Scientist: Which surface of the target does this nanobody cover?

Colleague: A mostly helical face of a DUF721 domain-containing protein from Saprospirales. Every structure and outcome here reflects a model's prediction, not a laboratory measurement.

Scientist: Here are the sequences, numbered sequentially along each chain rather than by an antibody scheme.

Target: MRQTNDQTLKEALYAFLNTNEKVKNKLFLAKINDFWQSKMGASITRYTTNVELKKHTLYFTITSAPLRHELSFSKEKIKEMMNEMLGESFVEEVVIR

Starting nanobody: EVQLVESGGGVVQPGGSLRLSCVASRITVGIRIMAWYRQTPGNQRDWLATILRDGLTFYADSVKGRFTVSRDNAKNTVYLQMNSLRPEDTALYYCRDDIYDYWGQGTLVTVSS

Modelled complex:
């Protein structure tokens, strides 16, 4: 009984650790997307079709070539704003594609 | 500190024209995504127009063909030329740095017969 309870606790801990990483990434992507939609200019959000977070790299898909070029000058600022909003230096790179 | 100061608002009859100005300090408008918004009481601010550093412009459908955003980099000023004004264009008009989230204080435009 105690050995069975200890194994169940370890299994729950491993499941929590695995789920916690996936949950954190989903939470952070949701926060980033909400920030993008609410705080960035409307012309920027109008042409943004996808936002992805892969490990520590944040990808924005922008359907306007002039806007994509313009945003490339602000990648570091965008990274700083996102990390401030997240409360940690999680985003290491911003890619505008 | 960054300041955006709008001016040029006033009272105009339907069908009339106004030009709004937004003078910036501590930022260079020619290298920023600059935009115009407006707000009526009890509502969120509505996006109207945007100008990019290369001069490309975007417009909301409600003002396309009537409003023109432009700028003068030597004066560090963004303009909104408003033509064919309608009573529903009555609002407080704001200039914004769209990435850095700096706003002006607004200038009032009233379109009334």

Each step edits the best binder so far, the parent sequence. What happens with Y59->G + D98->Y + I99->G, in CDR2 and CDR3?

Colleague: Predicted affinity decreases sharply. In the parent sequence, Y59 grazes target R46, D98 rests against target G41 and I99 against target I44. The variant has no reliable modelled placement, and no single edit can be blamed.

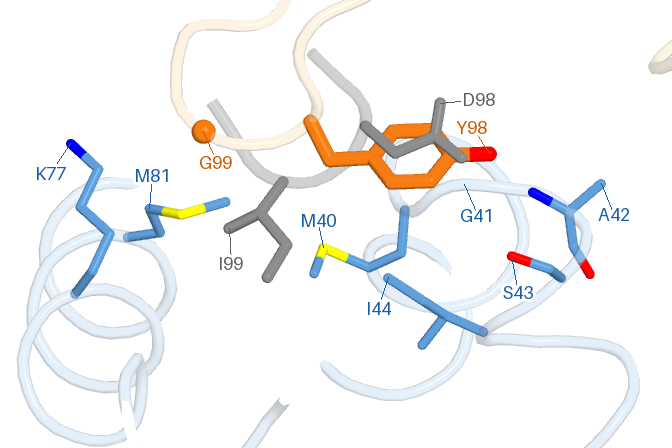
D98->Y + I99->G overlaid on the parent's pose near target G41 and I44, with old side chains gray, new ones orange and target residues blue. Throughout, dashed lines are the polar contacts of just the one model drawn; the description keeps to bonds found in a majority of the models.

Scientist: And F58->A, in CDR2?

Colleague: It is predicted to weaken binding greatly. The F58 ring lies against target S43 and Y47, and with alanine the model cannot settle on a pose. A methyl group probably cannot reach far enough to engage that patch.

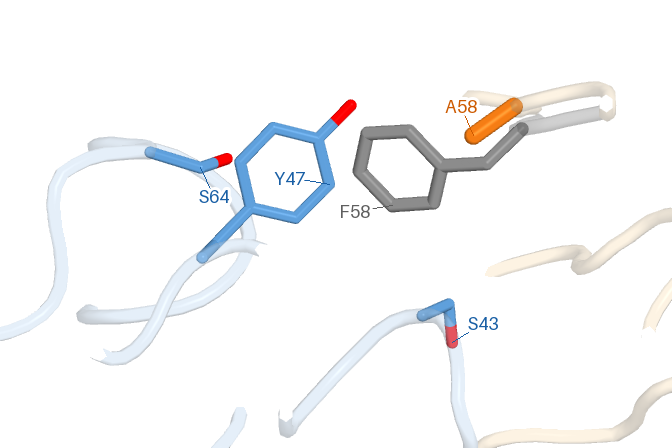
F58->A beside target S43, Y47 and S64.

Scientist: What about L56->T, in the same loop?

Colleague: The modelled interaction gets much stronger. Both side chains touch target P66, and the binder's framework W47 gains contact with target R46. That small shift hardly explains so large a gain. T56 enters the parent sequence.

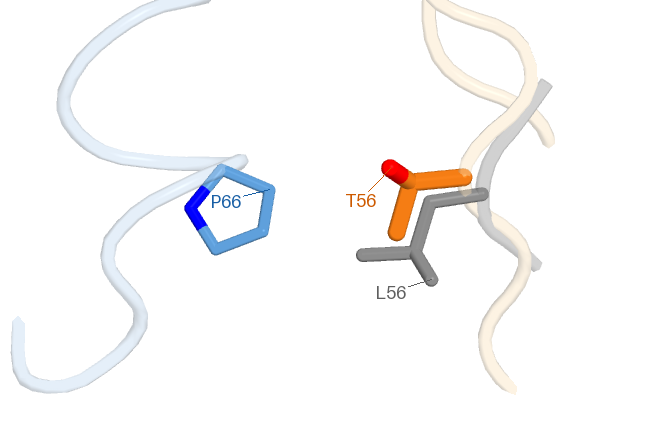
L56->T beside target P66.

Scientist: How does D54->S fare, also in CDR2?

Colleague: It underperforms in silico. D54 only skims target P66 and E70, and serine skims just E70. However, binder R53 loses its salt bridge to E70 and its contact with target F73, while binder I33 leaves target I44. The aspartate may help position its neighbours.

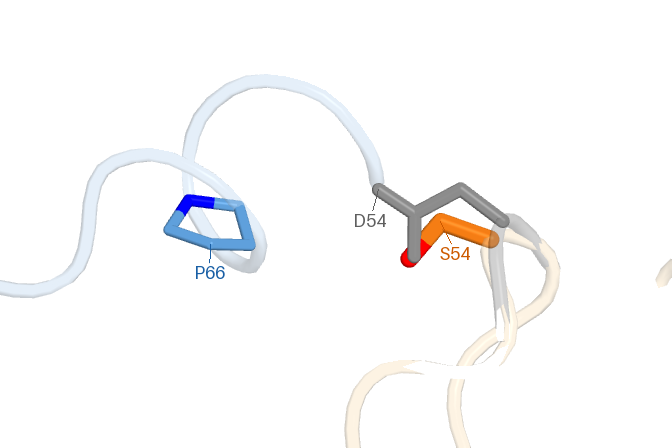
D54->S near target P66.

Scientist: What about I33->M + R96->W + D98->F, across CDR1 and CDR3?

Colleague: Predicted affinity decreases. M33 keeps isoleucine's contacts with target I44 and E70, adding a backbone hydrogen bond to E70, and F98 reaches target M40, I44 and L71. But W96 lacks arginine's hydrogen bond to the target K39 backbone, and binder I99 and Y100 lose their partners. The aromatics may displace CDR3.

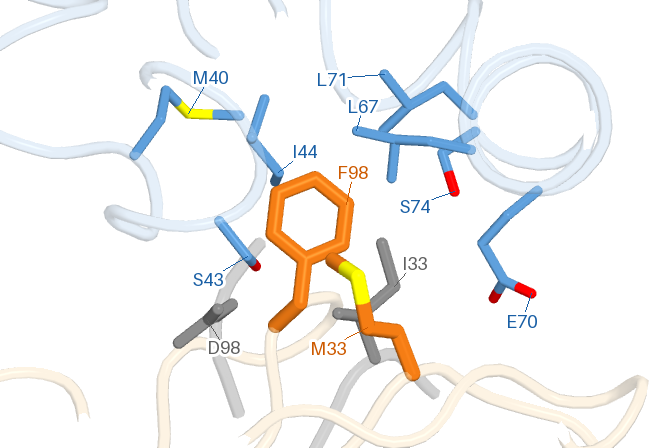
D98->F + I33->M among target M40, I44, E70 and L71.

Scientist: And D98->Y alone?

Colleague: The modelled interaction gets far weaker. Where aspartate sits against target G41, tyrosine meets target M40 and I44 and hydrogen bonds to S43 and the M40 backbone. Binder I33 and I99 both lose I44, with I99 moving to target S74 and K77. The ring seems to crowd them out despite its own new contacts.

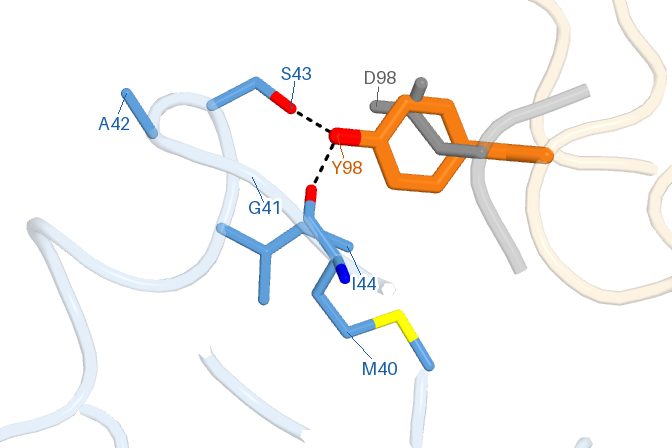
D98->Y beside target M40, G41, S43 and I44.

Scientist: What does I99->L do in CDR3?

Colleague: Predicted affinity is essentially unchanged. Leucine contacts target M40 instead of I44, and binder W47 loses target R46. Either isomer apparently suits this hydrophobic patch. The parent sequence keeps isoleucine.

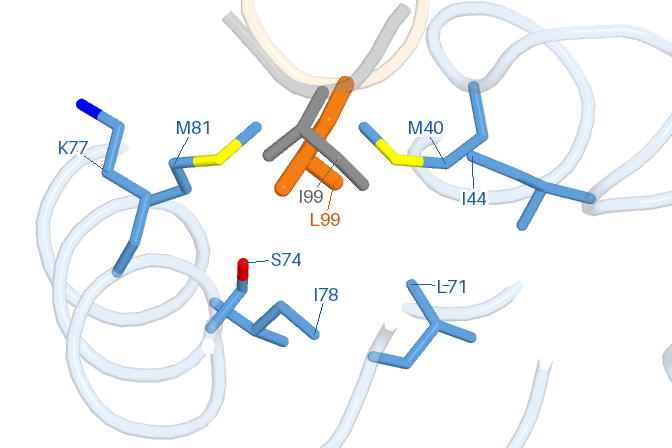
I99->L near target M40 and I44.

Scientist: And T56->L + F58->E + I99->L?

Colleague: Together they are predicted to weaken binding. L56 still meets target P66, E58 hydrogen bonds to target Y47 but gives up phenylalanine's S43 contact, and L99 touches target M40 and I44. Binder L52 loses target L67. Undoing the favorable threonine could account for the decline, so glutamate's own effect is unclear.

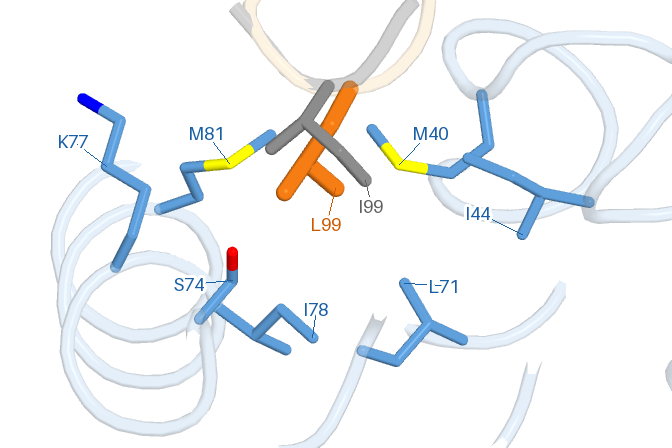
I99->L beside target M40, I44 and L71.

Scientist: How about I33->L + T56->K + Y100->R, one in each CDR?

Colleague: The variant performs about equally in silico and is not kept. Each new residue retains the old target partners: I44 and E70 for L33, P66 for K56, and K77 for R100. These positions may be tolerant, although opposing effects could cancel.

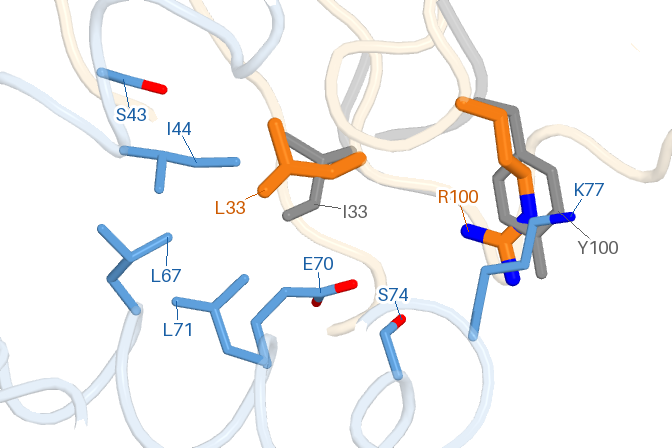
I33->L + Y100->R near target I44, E70 and K77.

Scientist: What does R96->Q do in CDR3?

Colleague: Predicted affinity decreases steeply. Arginine hydrogen bonds to the target K39 backbone, whereas glutamine makes no lasting contact, and binder I33 loses target I44. Arginine's length and donor groups probably matter for reaching that backbone.

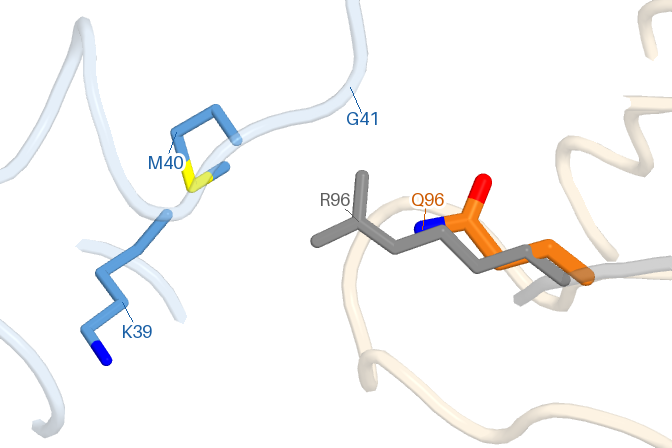
R96->Q near target K39, M40 and G41.

Scientist: And T56->Y + I99->L + Y100->L?

Colleague: This combination outperforms in silico and becomes the parent sequence. The three positions still contact target P66, I44 and K77, respectively. Binder D98 gains a backbone-to-backbone hydrogen bond with target G41, and binder R53 and F58 add contacts with target E70 and S64. The loops may seat better, but that D98 bond also appears in variants that do not improve.

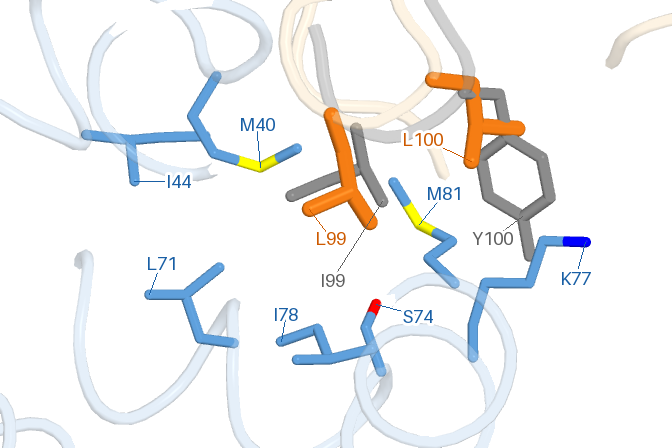
I99->L + Y100->L near target I44 and K77.

Scientist: What about V29->D + I31->M + F58->D, in CDR1 and CDR2?

Colleague: They are predicted to strengthen binding, and all are carried forward. Neither D29 nor M31 holds a steady contact, though I31 brushes target E70 in the parent. D58 replaces the ring's contacts with a hydrogen bond to target Y47. Binder R32 takes over E70 from binder R53, forming a salt bridge and also touching target F73. Either new interaction could contribute.

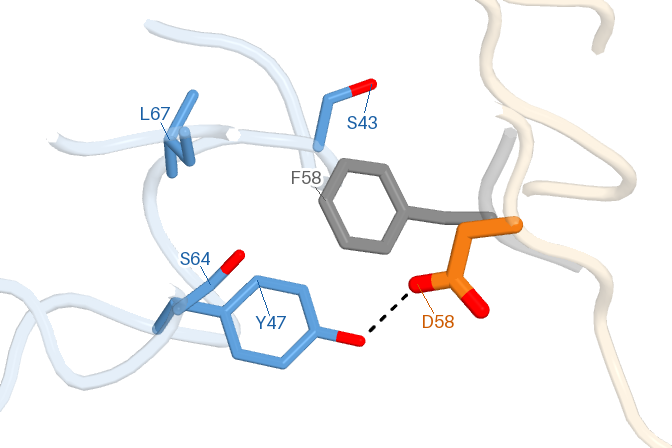
F58->D beside target S43, Y47 and S64.

Scientist: How does D54->Q + D98->N + D101->M fare?

Colleague: It underperforms badly in silico. Q54 removes a negative charge near target E70 and hydrogen bonds to the P66 backbone, while M101 extends from target K39 to F35, M40 and M81. But D98 in this parent hydrogen bonds to the backbone of target G41, A42 and S43, plus the S43 side chain, and asparagine keeps only an S43 bond. A carboxylate suits exposed backbone amides, so that loss plausibly outweighs the gains.

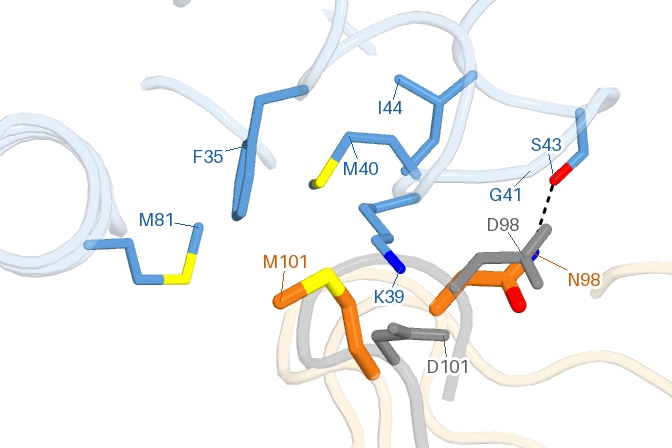
D98->N + D101->M near target F35, K39, G41 and S43.

Scientist: And R32->N + R96->M + D98->R?

Colleague: The modelled interaction gets much weaker, and the binder's placement becomes uncertain. These edits remove the side chains behind the salt bridge to target E70, the bond to the K39 backbone and the network around S43. Their separate costs are unknown.

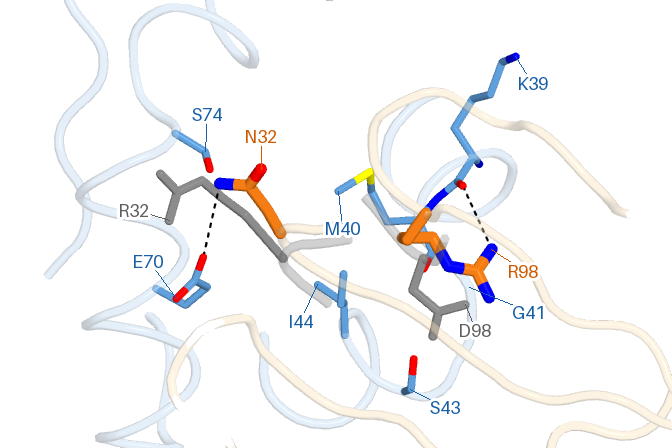
D98->R + R32->N near target G41, S43 and E70.

Scientist: What about R53->K, in CDR2?

Colleague: Predicted affinity holds steady, and the parent sequence stays. Both residues only graze target E70. With binder R32 supplying the salt bridge, this charge-preserving swap probably disturbs little.

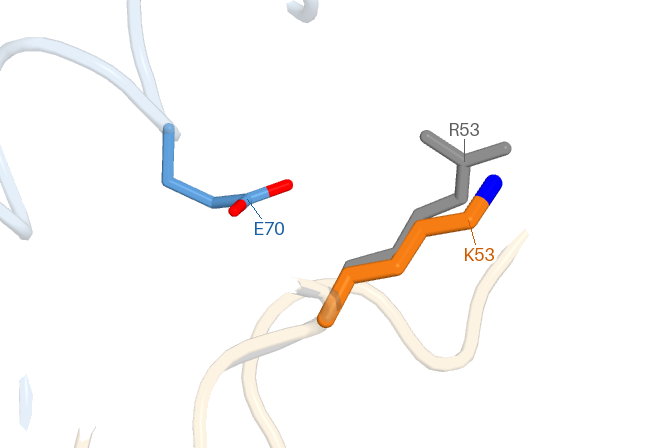
R53->K near target E70.

Scientist: And T50->I + L52->P + L99->V?

Colleague: These are predicted to weaken binding severely. I50 cannot form threonine's hydrogen bond to target S43. P52 trades target P66 and L67 for E70, and the shorter V99 trades target I44 and I78 for M40. Binder R32 also yields its salt bridge to binder R53. Proline may reshape CDR2, but the causes are entangled.

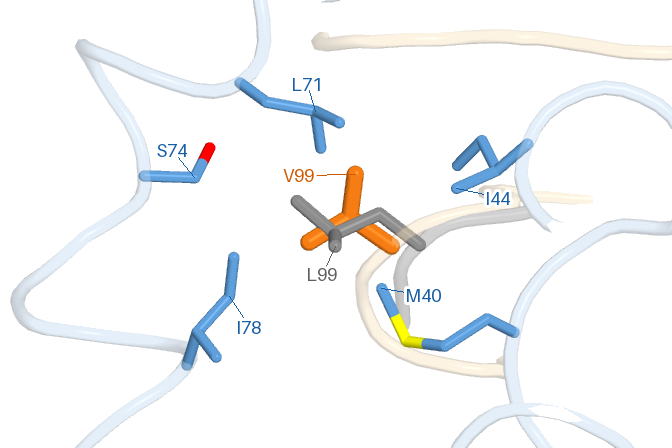
L99->V near target M40, I44 and I78.

Scientist: What happens with Y56->D + R96->N + D98->F?

Colleague: Predicted affinity decreases drastically, leaving no trustworthy pose. Gone are the ring against target P66 and both CDR3 side chains that bond to the target backbone from K39 to S43. That fits the single edits at 96 and 98, but says little about aspartate at 56.

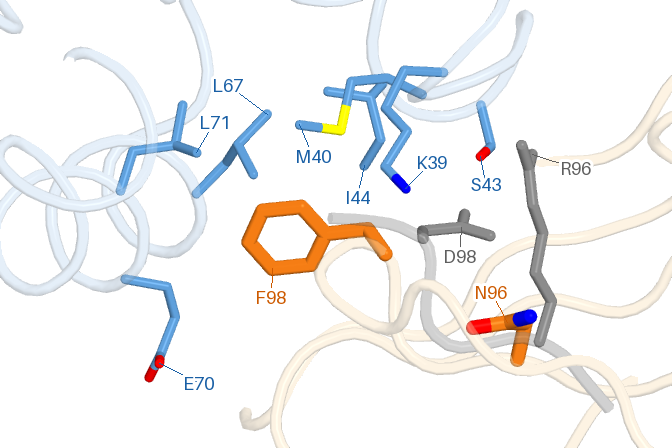
D98->F + R96->N near target K39, S43 and I44.

Scientist: How about L52->F + L99->D + L100->E?

Colleague: The variant heavily underperforms in silico. F52 keeps target P66 and L67 and adds E70, and E100 forms a salt bridge with target K77. D99, though, exchanges leucine's contacts with target I44 and I78 for a hydrogen bond to S74. Placing a charge by that nonpolar patch is probably costly, and binder D98 also loses its bond to target A42.

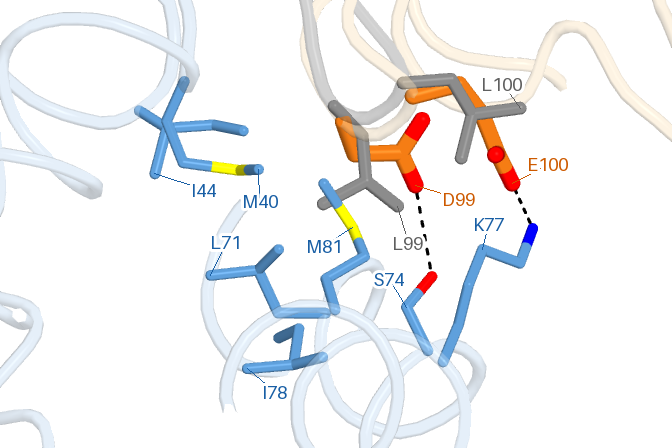
L99->D + L100->E near target I44, S74, K77 and I78.

Scientist: And I33->H + D58->I + L99->M?

Colleague: The modelled interaction gets far weaker. H33 keeps target I44 and E70, gaining a backbone bond to E70, but loses L67 and L71. I58 touches target Y47 without a hydrogen bond, M99 swaps target I44 for M40, and binder R32 loses its salt bridge. Poorer hydrophobic fit and lost polar bonds may both contribute.

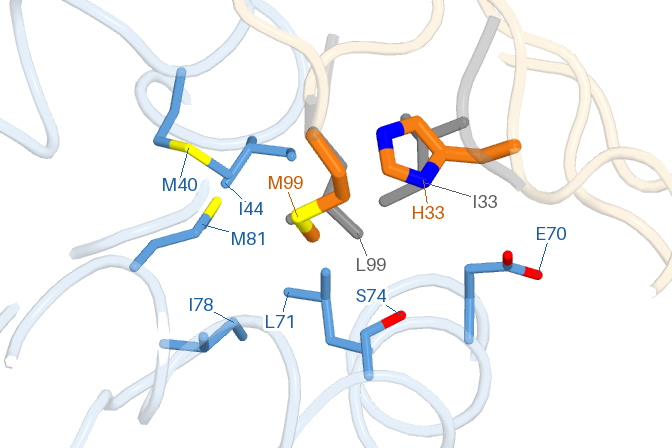
L99->M + I33->H among target M40, I44, E70 and L71.

Scientist: Which design is best overall?

Colleague: The one carrying V29->D + I31->M + L56->Y + F58->D + I99->L + Y100->L. Its predicted binding is far stronger than the starting design's, and its modelled interface is confident.

Final nanobody: EVQLVESGGGVVQPGGSLRLSCVASRITDGMRIMAWYRQTPGNQRDWLATILRDGYTDYADSVKGRFTVSRDNAKNTVYLQMNSLRPEDTALYYCRDDLLDYWGQGTLVTVSS

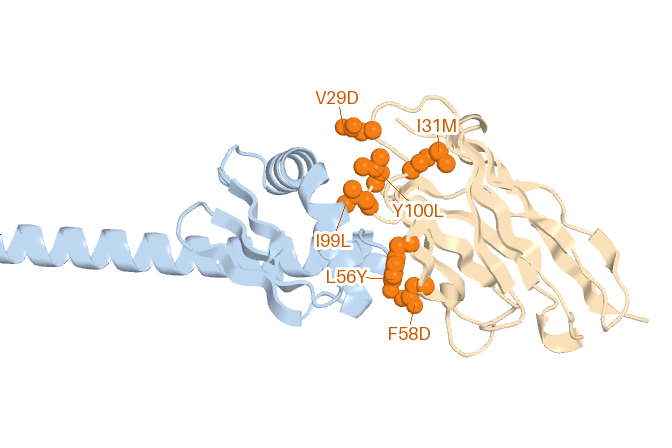
The final complex, with the target pale blue, the binder pale orange and side chains that differ from the start as orange spheres.

Scientist: So what does this target want from a binder?

Colleague: The predictions favor arginine at binder 96 and aspartate at 98, bonding to the target backbone from K39 to S43. They favor aliphatic residues at 33 and 99 against the patch around target I44, L71 and I78. Position 58 should engage target Y47, with a ring or, as in the best design, a hydrogen-bonding aspartate. That design also pairs an arginine with target E70, T50 with target S43, and L52 with target P66 and L67, though these roles are not isolated. At 56, threonine is favored over leucine, and tyrosine works in combination.

The predictions argue against alanine at 58, serine at 54, glutamine at 96, bulky rings at 98 and, less certainly, a charge at 99. Extra contacts seem to help little when they disturb the existing anchors.